# Design review: a nanobody against an Actinomycetes YCII-related domain-containing protein

Target, a YCII-related domain-containing protein from Actinomycetes: MFAVELAFAPAPERLAARPAHRETLARLHADGHLAAAGPWADDTGALLLFTVDRARLDEILHEDPYYYRTPGVAVRSVREWTPVVGPAPISPAPPPGAGVPSPPTPR

Starting nanobody, numbered sequentially along the chain: QVQLQESGGGLVQAGGSLRLSCAASGNISSDTLLGWYRQAPGKEREFVAGILGGVTFYADSVKGRFTISRDNAKNTVYLQMNSLKPEDTAVYYCAALPRRETADYWGQGTQVTVSS

Folding the sequences together gives this model.
């Protein structure tokens, strides 16, 4: 797995680009290429956990304009890691729990 | 919770003008981006113009032709579209994008059609 850490600076362009970026993240998650992604609670950055190899990761990071072409976003680190405990490897989504609401994904 | 309602779309000849309006219900924080997006058939939705904390900004394709403004007393955002081109034909969406919330808010869209 690869851990990608982002740093955020104040820039309205980041918020303007956020809907398209979140739609891309939702597709990557549904395809099993992204285990998790989200900003820090103080909105100073984000962590993304990818399940692809390095070649595919580099393509993903360059295809989405958010990482290298969006003011207010910087890639702080890209690090390979091997989890010893959860999150579990991505598998077919479990059946939805009855009556448990999920937060809406962007778009 | 925010609800957004667009109006002012329609059919116009190239070189013409339209003014879109977006009425917002609810409280909108100062760190919320209010803006306009558009989507042409077969294309991805793209940013057009936005206001954040009184600062306006525009996509390069509309800069100098479109003007975004806000009337705080009416809780309404406007997009003045001048020198319209056939390439501006799209469904225009109003959006409210809070910095610290997980949800973004969208209007239902208004059609703008620019004939040659």
């Amino acid at each position: 797995m690869f851990a990608v850490e982002l740093a955020f600076a104040p820039a309205p362009e980041r918020l303007a680009a956020r809907p398209a970026h979140r739609e891309t993240l939702a597709r990557l998650h549904a395809d099993g290429h992204l285990a998790a992604a989200g900003p820090w609670a103080d909105d100073t950055g984000a962590l993304l956990l990818f399940t692809v190899d390095r070649a595919r990761l580099d393509e993903i990071l360059h295809e989405d304009p958010y990482y290298y072409r969006t003011p207010g976003v910087a890639v702080r680190s890209v690090r390979e890691w091997t989890p010893v405990v959860g999150p579990a490897p991505i598998s077919p989504a479990p059946p939805p729990g009855a009556g448990v609401p999920s937060p809406p994904t962007p778009r | 919770q925010v609800q957004l309602q667009e109006s002012g779309g329609g059919l116009v000849q190239a070189g013409g003008s339209l003014r879109l309006s977006c009425a917002a219900s609810g409280n909108i924080s100062s760190d919320t981006l209010l803006g306009w997006y558009r989507q042409a058939p077969g294309k991805e939705r793209e940013f057009v113009a936005g206001i954040l904390g009184g600062v306006t900004f525009y996509a390069d394709s509309v800069k100098g032709r479109f003007t975004i403004s806000r009337d705080n007393a009416k809780n309404t955002v406007y997009l003045q579209m001048n020198s319209l081109k056939p390439e501006d034909t799209a469904v225009y969406y109003c959006a409210a994008l809070p910095r610290r919330e997980t949800a973004d808010y969208w209007g239902q869209g208004t059609q703008v059609t620019v004939s040659s």

All structures and effects on binding described here are computed, not measured.

## Round 1: position 103

The CDR3 edit p.Ala103Phe is predicted to weaken binding. Ala103 has no stable contact with the target, and the phenylalanine only grazes target Arg22. The large ring gains little, though the contacts do not explain why it does harm. The starting nanobody remains the parent sequence.

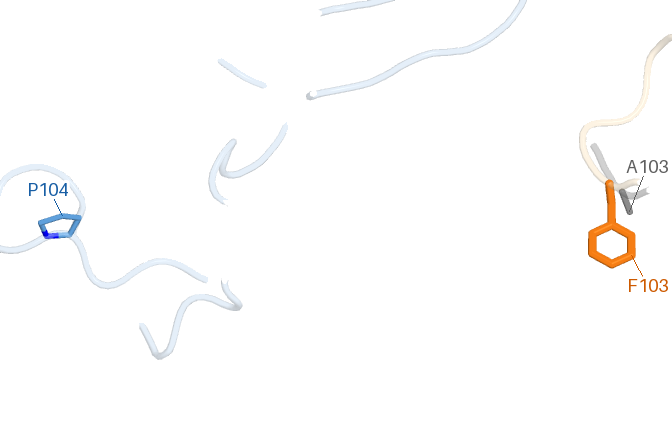
The p.Ala103Phe edit with target Pro104, showing the old side chain in gray, the new one in orange and the target in blue. Here and below, any dashes link polar atoms that lie close in one sampled model; some don't hold up in repeat predictions, and the text doesn't count them.

## Round 2: positions 52 and 100

Together, p.Leu52Asn and p.Arg100Thr are predicted to weaken binding greatly. In the parent sequence, CDR2 Leu52 rests against target Pro12, while CDR3 Arg100 brushes target Ala41 and Asp42. The variant cannot be placed reliably and is dropped. A polar amide may be a poor partner for the proline ring, but neither edit is tested alone.

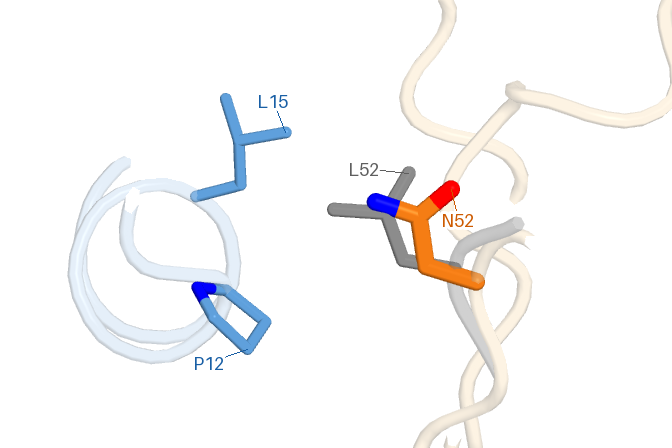
The p.Leu52Asn edit near target Pro12 and Leu15, with the variant laid onto the parent's pose.

## Round 3: position 99

On its own, p.Arg99Ile is predicted to weaken binding sharply. CDR3 Arg99 lies against target Leu15 and Asp43, forms a salt bridge with that aspartate, and hydrogen-bonds through its backbone to target Arg18. No dependable pose emerges with isoleucine. Losing the charge pair is a plausible cause, and arginine stays.

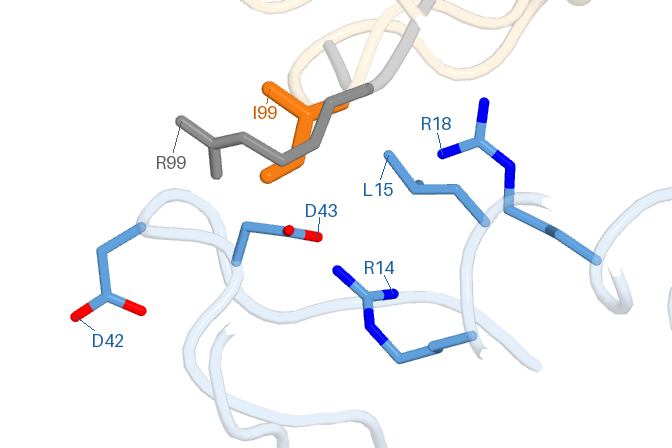
The p.Arg99Ile edit among target Arg14, Leu15, Arg18, Asp42 and Asp43.

## Round 4: positions 33 and 99

Combining p.Leu33Ala with p.Arg99Thr is predicted to weaken binding severely. CDR1 Leu33 normally covers target Leu15 and Ala16, a nonpolar patch that alanine is probably too short to fill. Threonine, meanwhile, cannot replace the salt bridge to target Asp43. The variant's placement is uncertain and either loss could be responsible, so neither edit is kept.

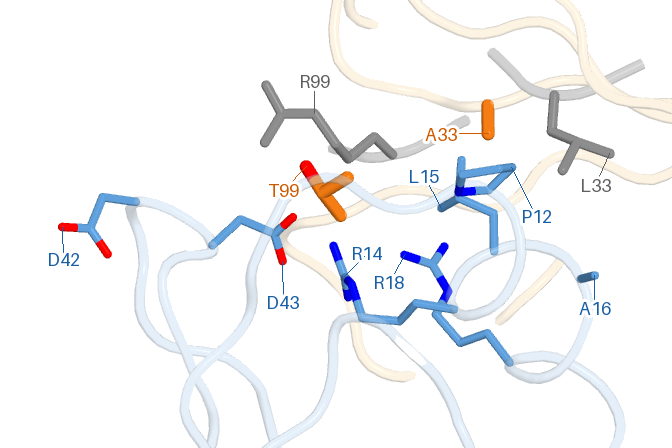
The p.Leu33Ala and p.Arg99Thr edits with target residues including Leu15, Ala16, Arg18 and Asp43.

## Round 5: position 99

The edit p.Arg99Val is predicted to weaken binding. Valine preserves the packing against target Leu15 and the backbone hydrogen bond to target Arg18, and binder Arg100 gains contact with target Asp42. The interactions with target Asp43 disappear, however, suggesting that nonpolar contact cannot substitute for the salt bridge. Why valine costs less than isoleucine is unclear. The parent sequence stands.

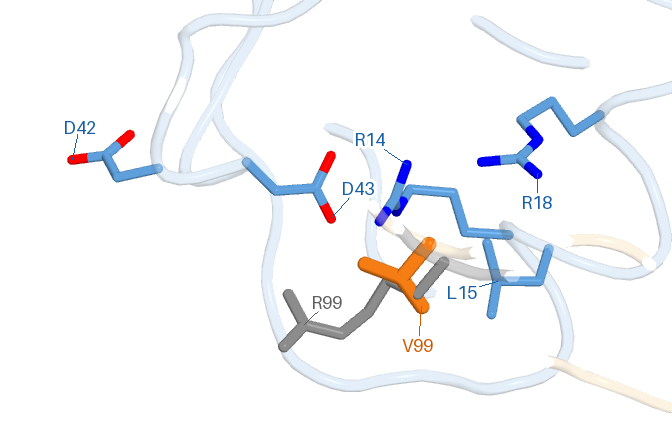
The p.Arg99Val edit beside target Arg14, Leu15, Arg18, Asp42 and Asp43.

## Round 6: positions 52 and 97

Together, p.Leu52Ile and p.Leu97Ile are predicted to strengthen binding. In CDR3, Leu97 meets target Pro19, whereas Ile97 reaches target Leu15 as well. Ile52 trades firm contact with target Pro12 for a light touch on Pro12 and Leu15, and binder framework Arg45 gains a salt bridge to target Glu23.

Isoleucine has the same size as leucine but branches closer to the backbone, which may fit this helical surface better. The gain cannot be assigned to either edit, and both enter the parent sequence.

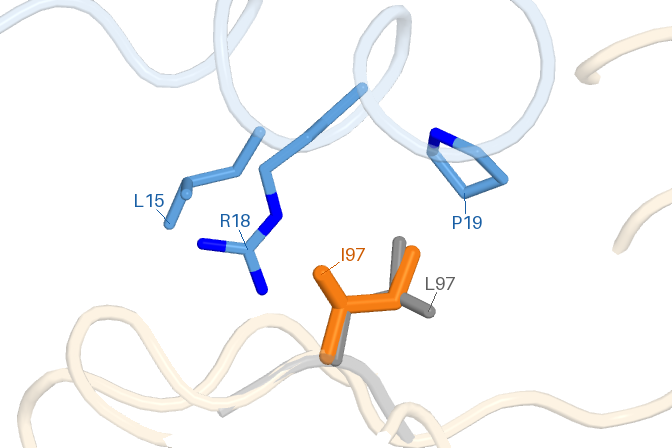
The p.Leu97Ile edit with target Leu15, Arg18 and Pro19.

## Round 7: position 57

In CDR2, p.Phe57Ile is predicted to strengthen binding. Phenylalanine lies against target Pro12 and Ala16, while isoleucine keeps Pro12 and exchanges Ala16 for target Glu13. A smaller, branched side chain may settle more easily against the start of the helix than a flat ring does. The edit is carried forward.

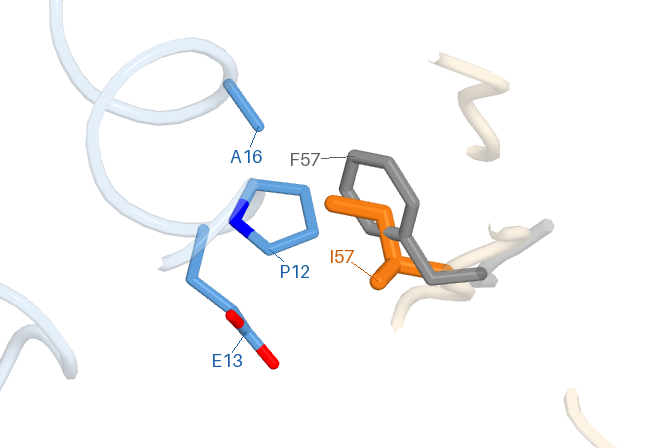
The p.Phe57Ile edit beside target Pro12, Glu13 and Ala16.

## Round 8: positions 31 and 33

The CDR1 pair p.Asp31Leu and p.Leu33Phe is predicted to weaken binding greatly. Asp31 only skims target Leu15, but Leu33 now nestles against target Pro12, Leu15 and Ala16. Phenylalanine may crowd that space, although the variant has no reliable pose and the edit at 31 could also contribute. Both are discarded.

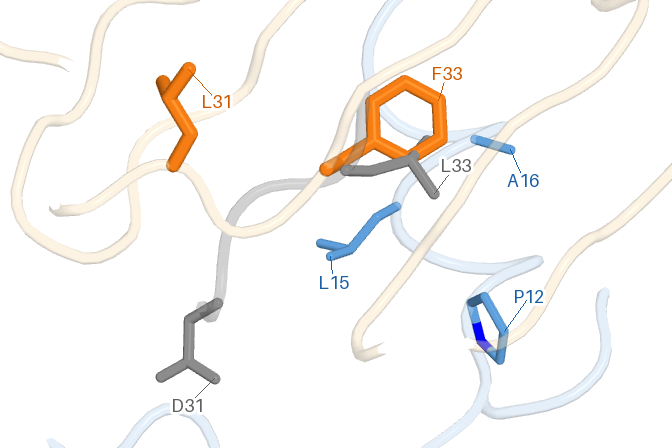
The p.Asp31Leu and p.Leu33Phe edits, laid onto the parent's pose, with target Pro12, Leu15 and Ala16.

## Round 9: positions 33 and 97

Pairing p.Leu33Ala with the reversion p.Ile97Leu is predicted to weaken binding sharply. Both parent residues press against target Leu15, and with both changed the binding geometry becomes uncertain. Because the starting design accommodates Leu97, the shortened side chain at 33 is the likelier cause, though it is not isolated. The parent sequence is unchanged.

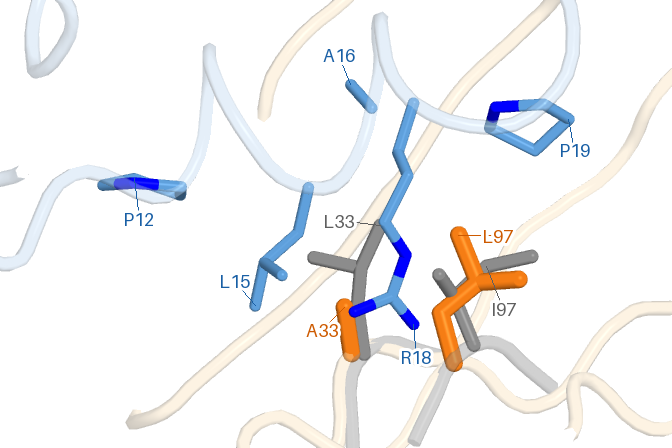
The p.Leu33Ala and p.Ile97Leu edits with target Pro12, Leu15, Ala16, Arg18 and Pro19.

## Round 10: position 97

By itself, p.Ile97Met is predicted to weaken binding severely. Methionine retains contact with target Pro19 but loses target Leu15, and the backbone hydrogen bond from binder Arg99 to target Arg18 also disappears. A longer, more flexible side chain may support the neighbouring stretch of CDR3 less well. Ile97 stays.

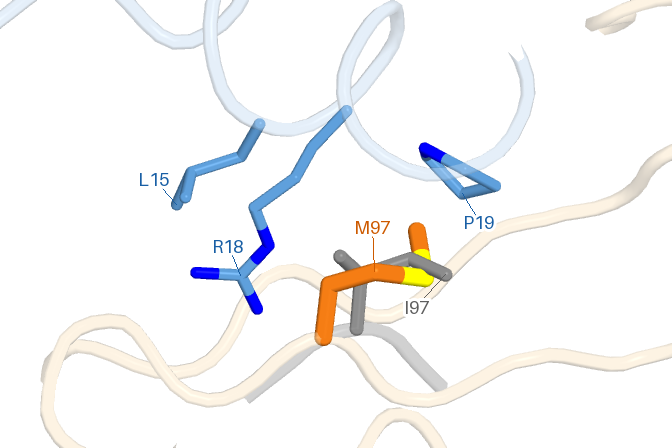
The p.Ile97Met edit near target Leu15, Arg18 and Pro19.

## Round 11: position 104

The CDR3 edit p.Asp104Leu is predicted to weaken binding greatly. Binder Asp104 forms a salt bridge with target Arg18, which leucine cannot do, and the variant yields no trustworthy pose. The arginine probably needs an acidic partner here, so the parent sequence keeps its aspartate.

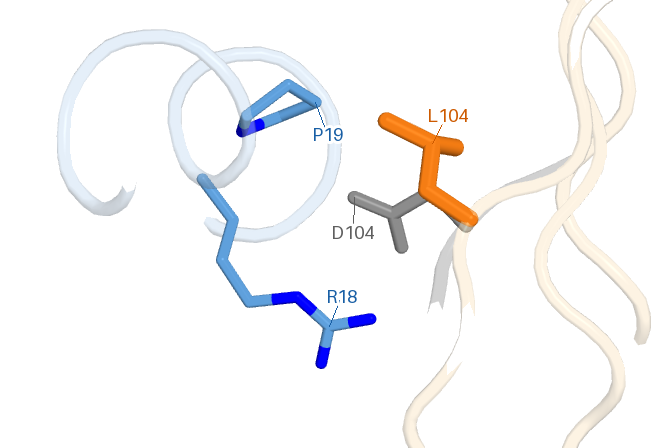
The p.Asp104Leu edit, laid onto the parent's pose, beside target Arg18 and Pro19.

## Round 12: position 52

With p.Ile52Val, binding is predicted to stay about the same. Ile52 sits against target Pro12 in the current parent sequence, and valine does likewise despite having one carbon fewer. That carbon appears dispensable, but removing it brings no clear benefit and Ile52 is retained.

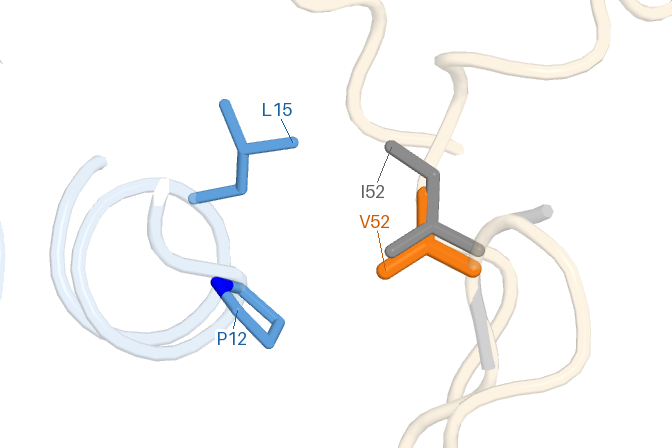
The p.Ile52Val edit with target Pro12 and Leu15.

## Round 13: positions 31 and 99

Making p.Asp31Ser alongside p.Arg99Thr is predicted to weaken binding. Serine brushes target Leu15 just as aspartate does. Thr99 keeps the backbone hydrogen bond to target Arg18 and removes a positive charge near target Arg14, but gives up the Leu15 packing and the salt bridge to target Asp43. Those losses seem to outweigh any relief from repulsion, and neither edit is adopted.

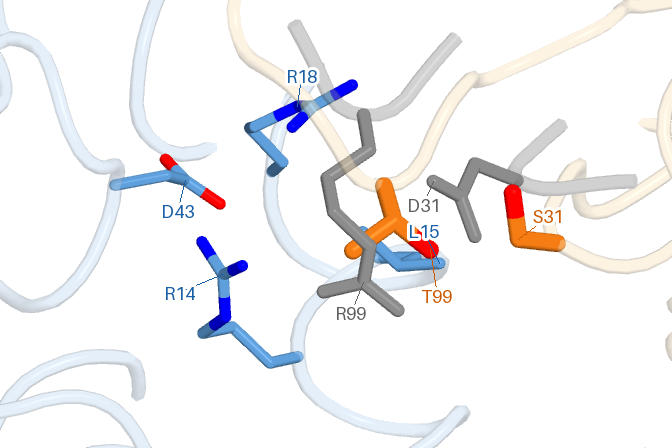
The p.Asp31Ser and p.Arg99Thr edits with target Arg14, Leu15, Arg18 and Asp43.

## Round 14: position 97

The edit p.Ile97Thr is predicted to weaken binding sharply. Threonine still meets target Leu15 but contacts target Arg18 in place of Pro19. Elsewhere, binder Tyr37 gains packing against target Ala16, while binder Ile52 and Ile57 lose it against target Pro12 and Glu13, respectively. Threonine branches as isoleucine does, so size and nonpolar character probably matter too. The edit is dropped.

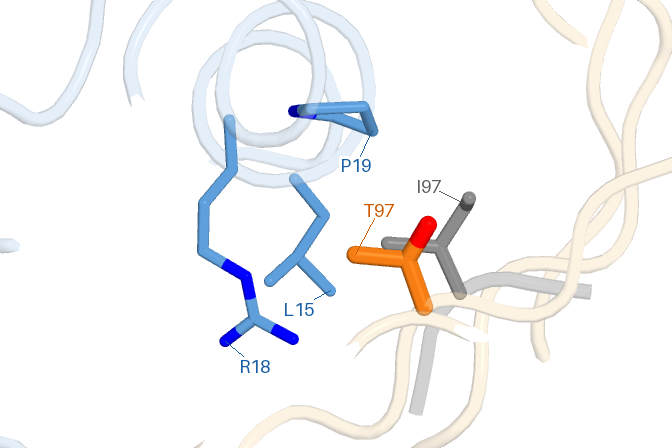
The p.Ile97Thr edit beside target Leu15, Arg18 and Pro19.

## Round 15: positions 98 and 99

The adjacent CDR3 edits p.Pro98Leu and p.Arg99Thr are predicted to weaken binding greatly. Both positions keep their backbone hydrogen bonds to target Arg18, but Thr99 again loses target Leu15 and Asp43. Replacing proline may also loosen the loop, which could explain a larger penalty than in round 13. The parent sequence stands.

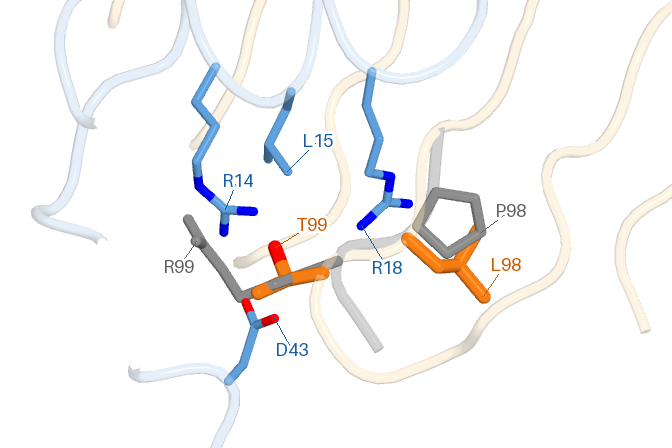
The p.Pro98Leu and p.Arg99Thr edits with target Arg14, Leu15, Arg18 and Asp43.

## Round 16: positions 102 and 103

In CDR3, p.Thr102Leu and p.Ala103Ser together are predicted to strengthen binding. Thr102 only grazes target Arg22 in the parent sequence, whereas Leu102 restores the backbone hydrogen bond to it seen in the starting design. Neither alanine nor serine at 103 makes a lasting target contact. Since the bond uses the backbone, the benefit may come from loop shape, through either edit. Both are kept.

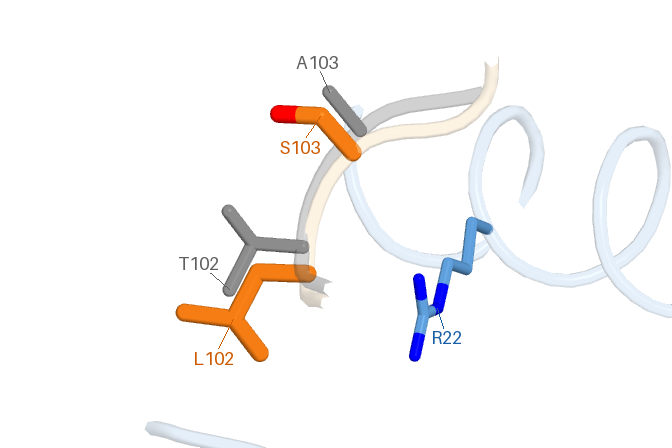
The p.Thr102Leu and p.Ala103Ser edits with target Arg22.

## The resulting design

The best design carries p.Leu52Ile, p.Phe57Ile, p.Leu97Ile, p.Thr102Leu and p.Ala103Ser. Its interface is modelled with confidence, and it is predicted to bind far more strongly than the starting nanobody.

Final sequence: QVQLQESGGGLVQAGGSLRLSCAASGNISSDTLLGWYRQAPGKEREFVAGIIGGVTIYADSVKGRFTISRDNAKNTVYLQMNSLKPEDTAVYYCAAIPRRELSDYWGQGTQVTVSS

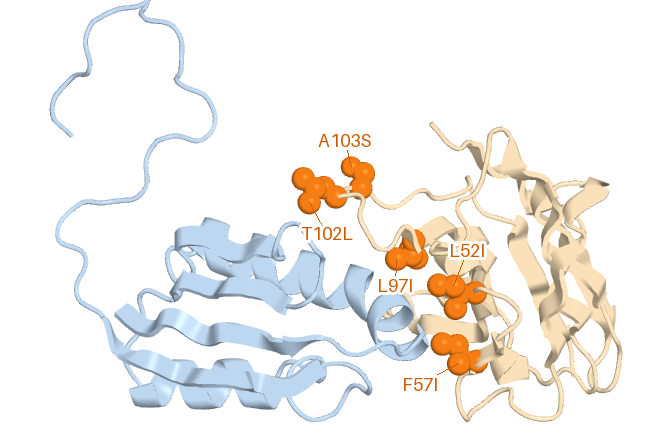
The final complex, with the target in pale blue, the binder in pale orange and side chains that differ from the start as orange spheres.

## What this target wants from a binder

The predictions favor compact nonpolar side chains along the target's helical surface from Pro12 to Pro19. On the binder, that means leucine at 33, isoleucine or valine at 52, and isoleucine at 57 and 97. The framework adds contacts that remain untested by edits: Tyr37 hydrogen-bonds to the backbone of target Ala16, Phe47 lies against the same alanine, and Trp106 covers target Pro19.

Around this patch, they favor complementary charges, with binder Arg99 facing target Asp43 and binder Asp104 facing target Arg18. The preferred CDR3 shape offers backbone hydrogen bonds from positions 98 and 99 to target Arg18, and from 102 to target Arg22. In the final model, binder Arg100 also hydrogen-bonds to the backbone of target Ala41 and Asp42.

The predictions argue against removing the charge at binder position 99 or 104, placing methionine or threonine at 97, or putting phenylalanine at 103. Resizing Leu33, making position 52 polar and replacing Pro98 or Arg100 also look risky, although that evidence comes only from paired edits.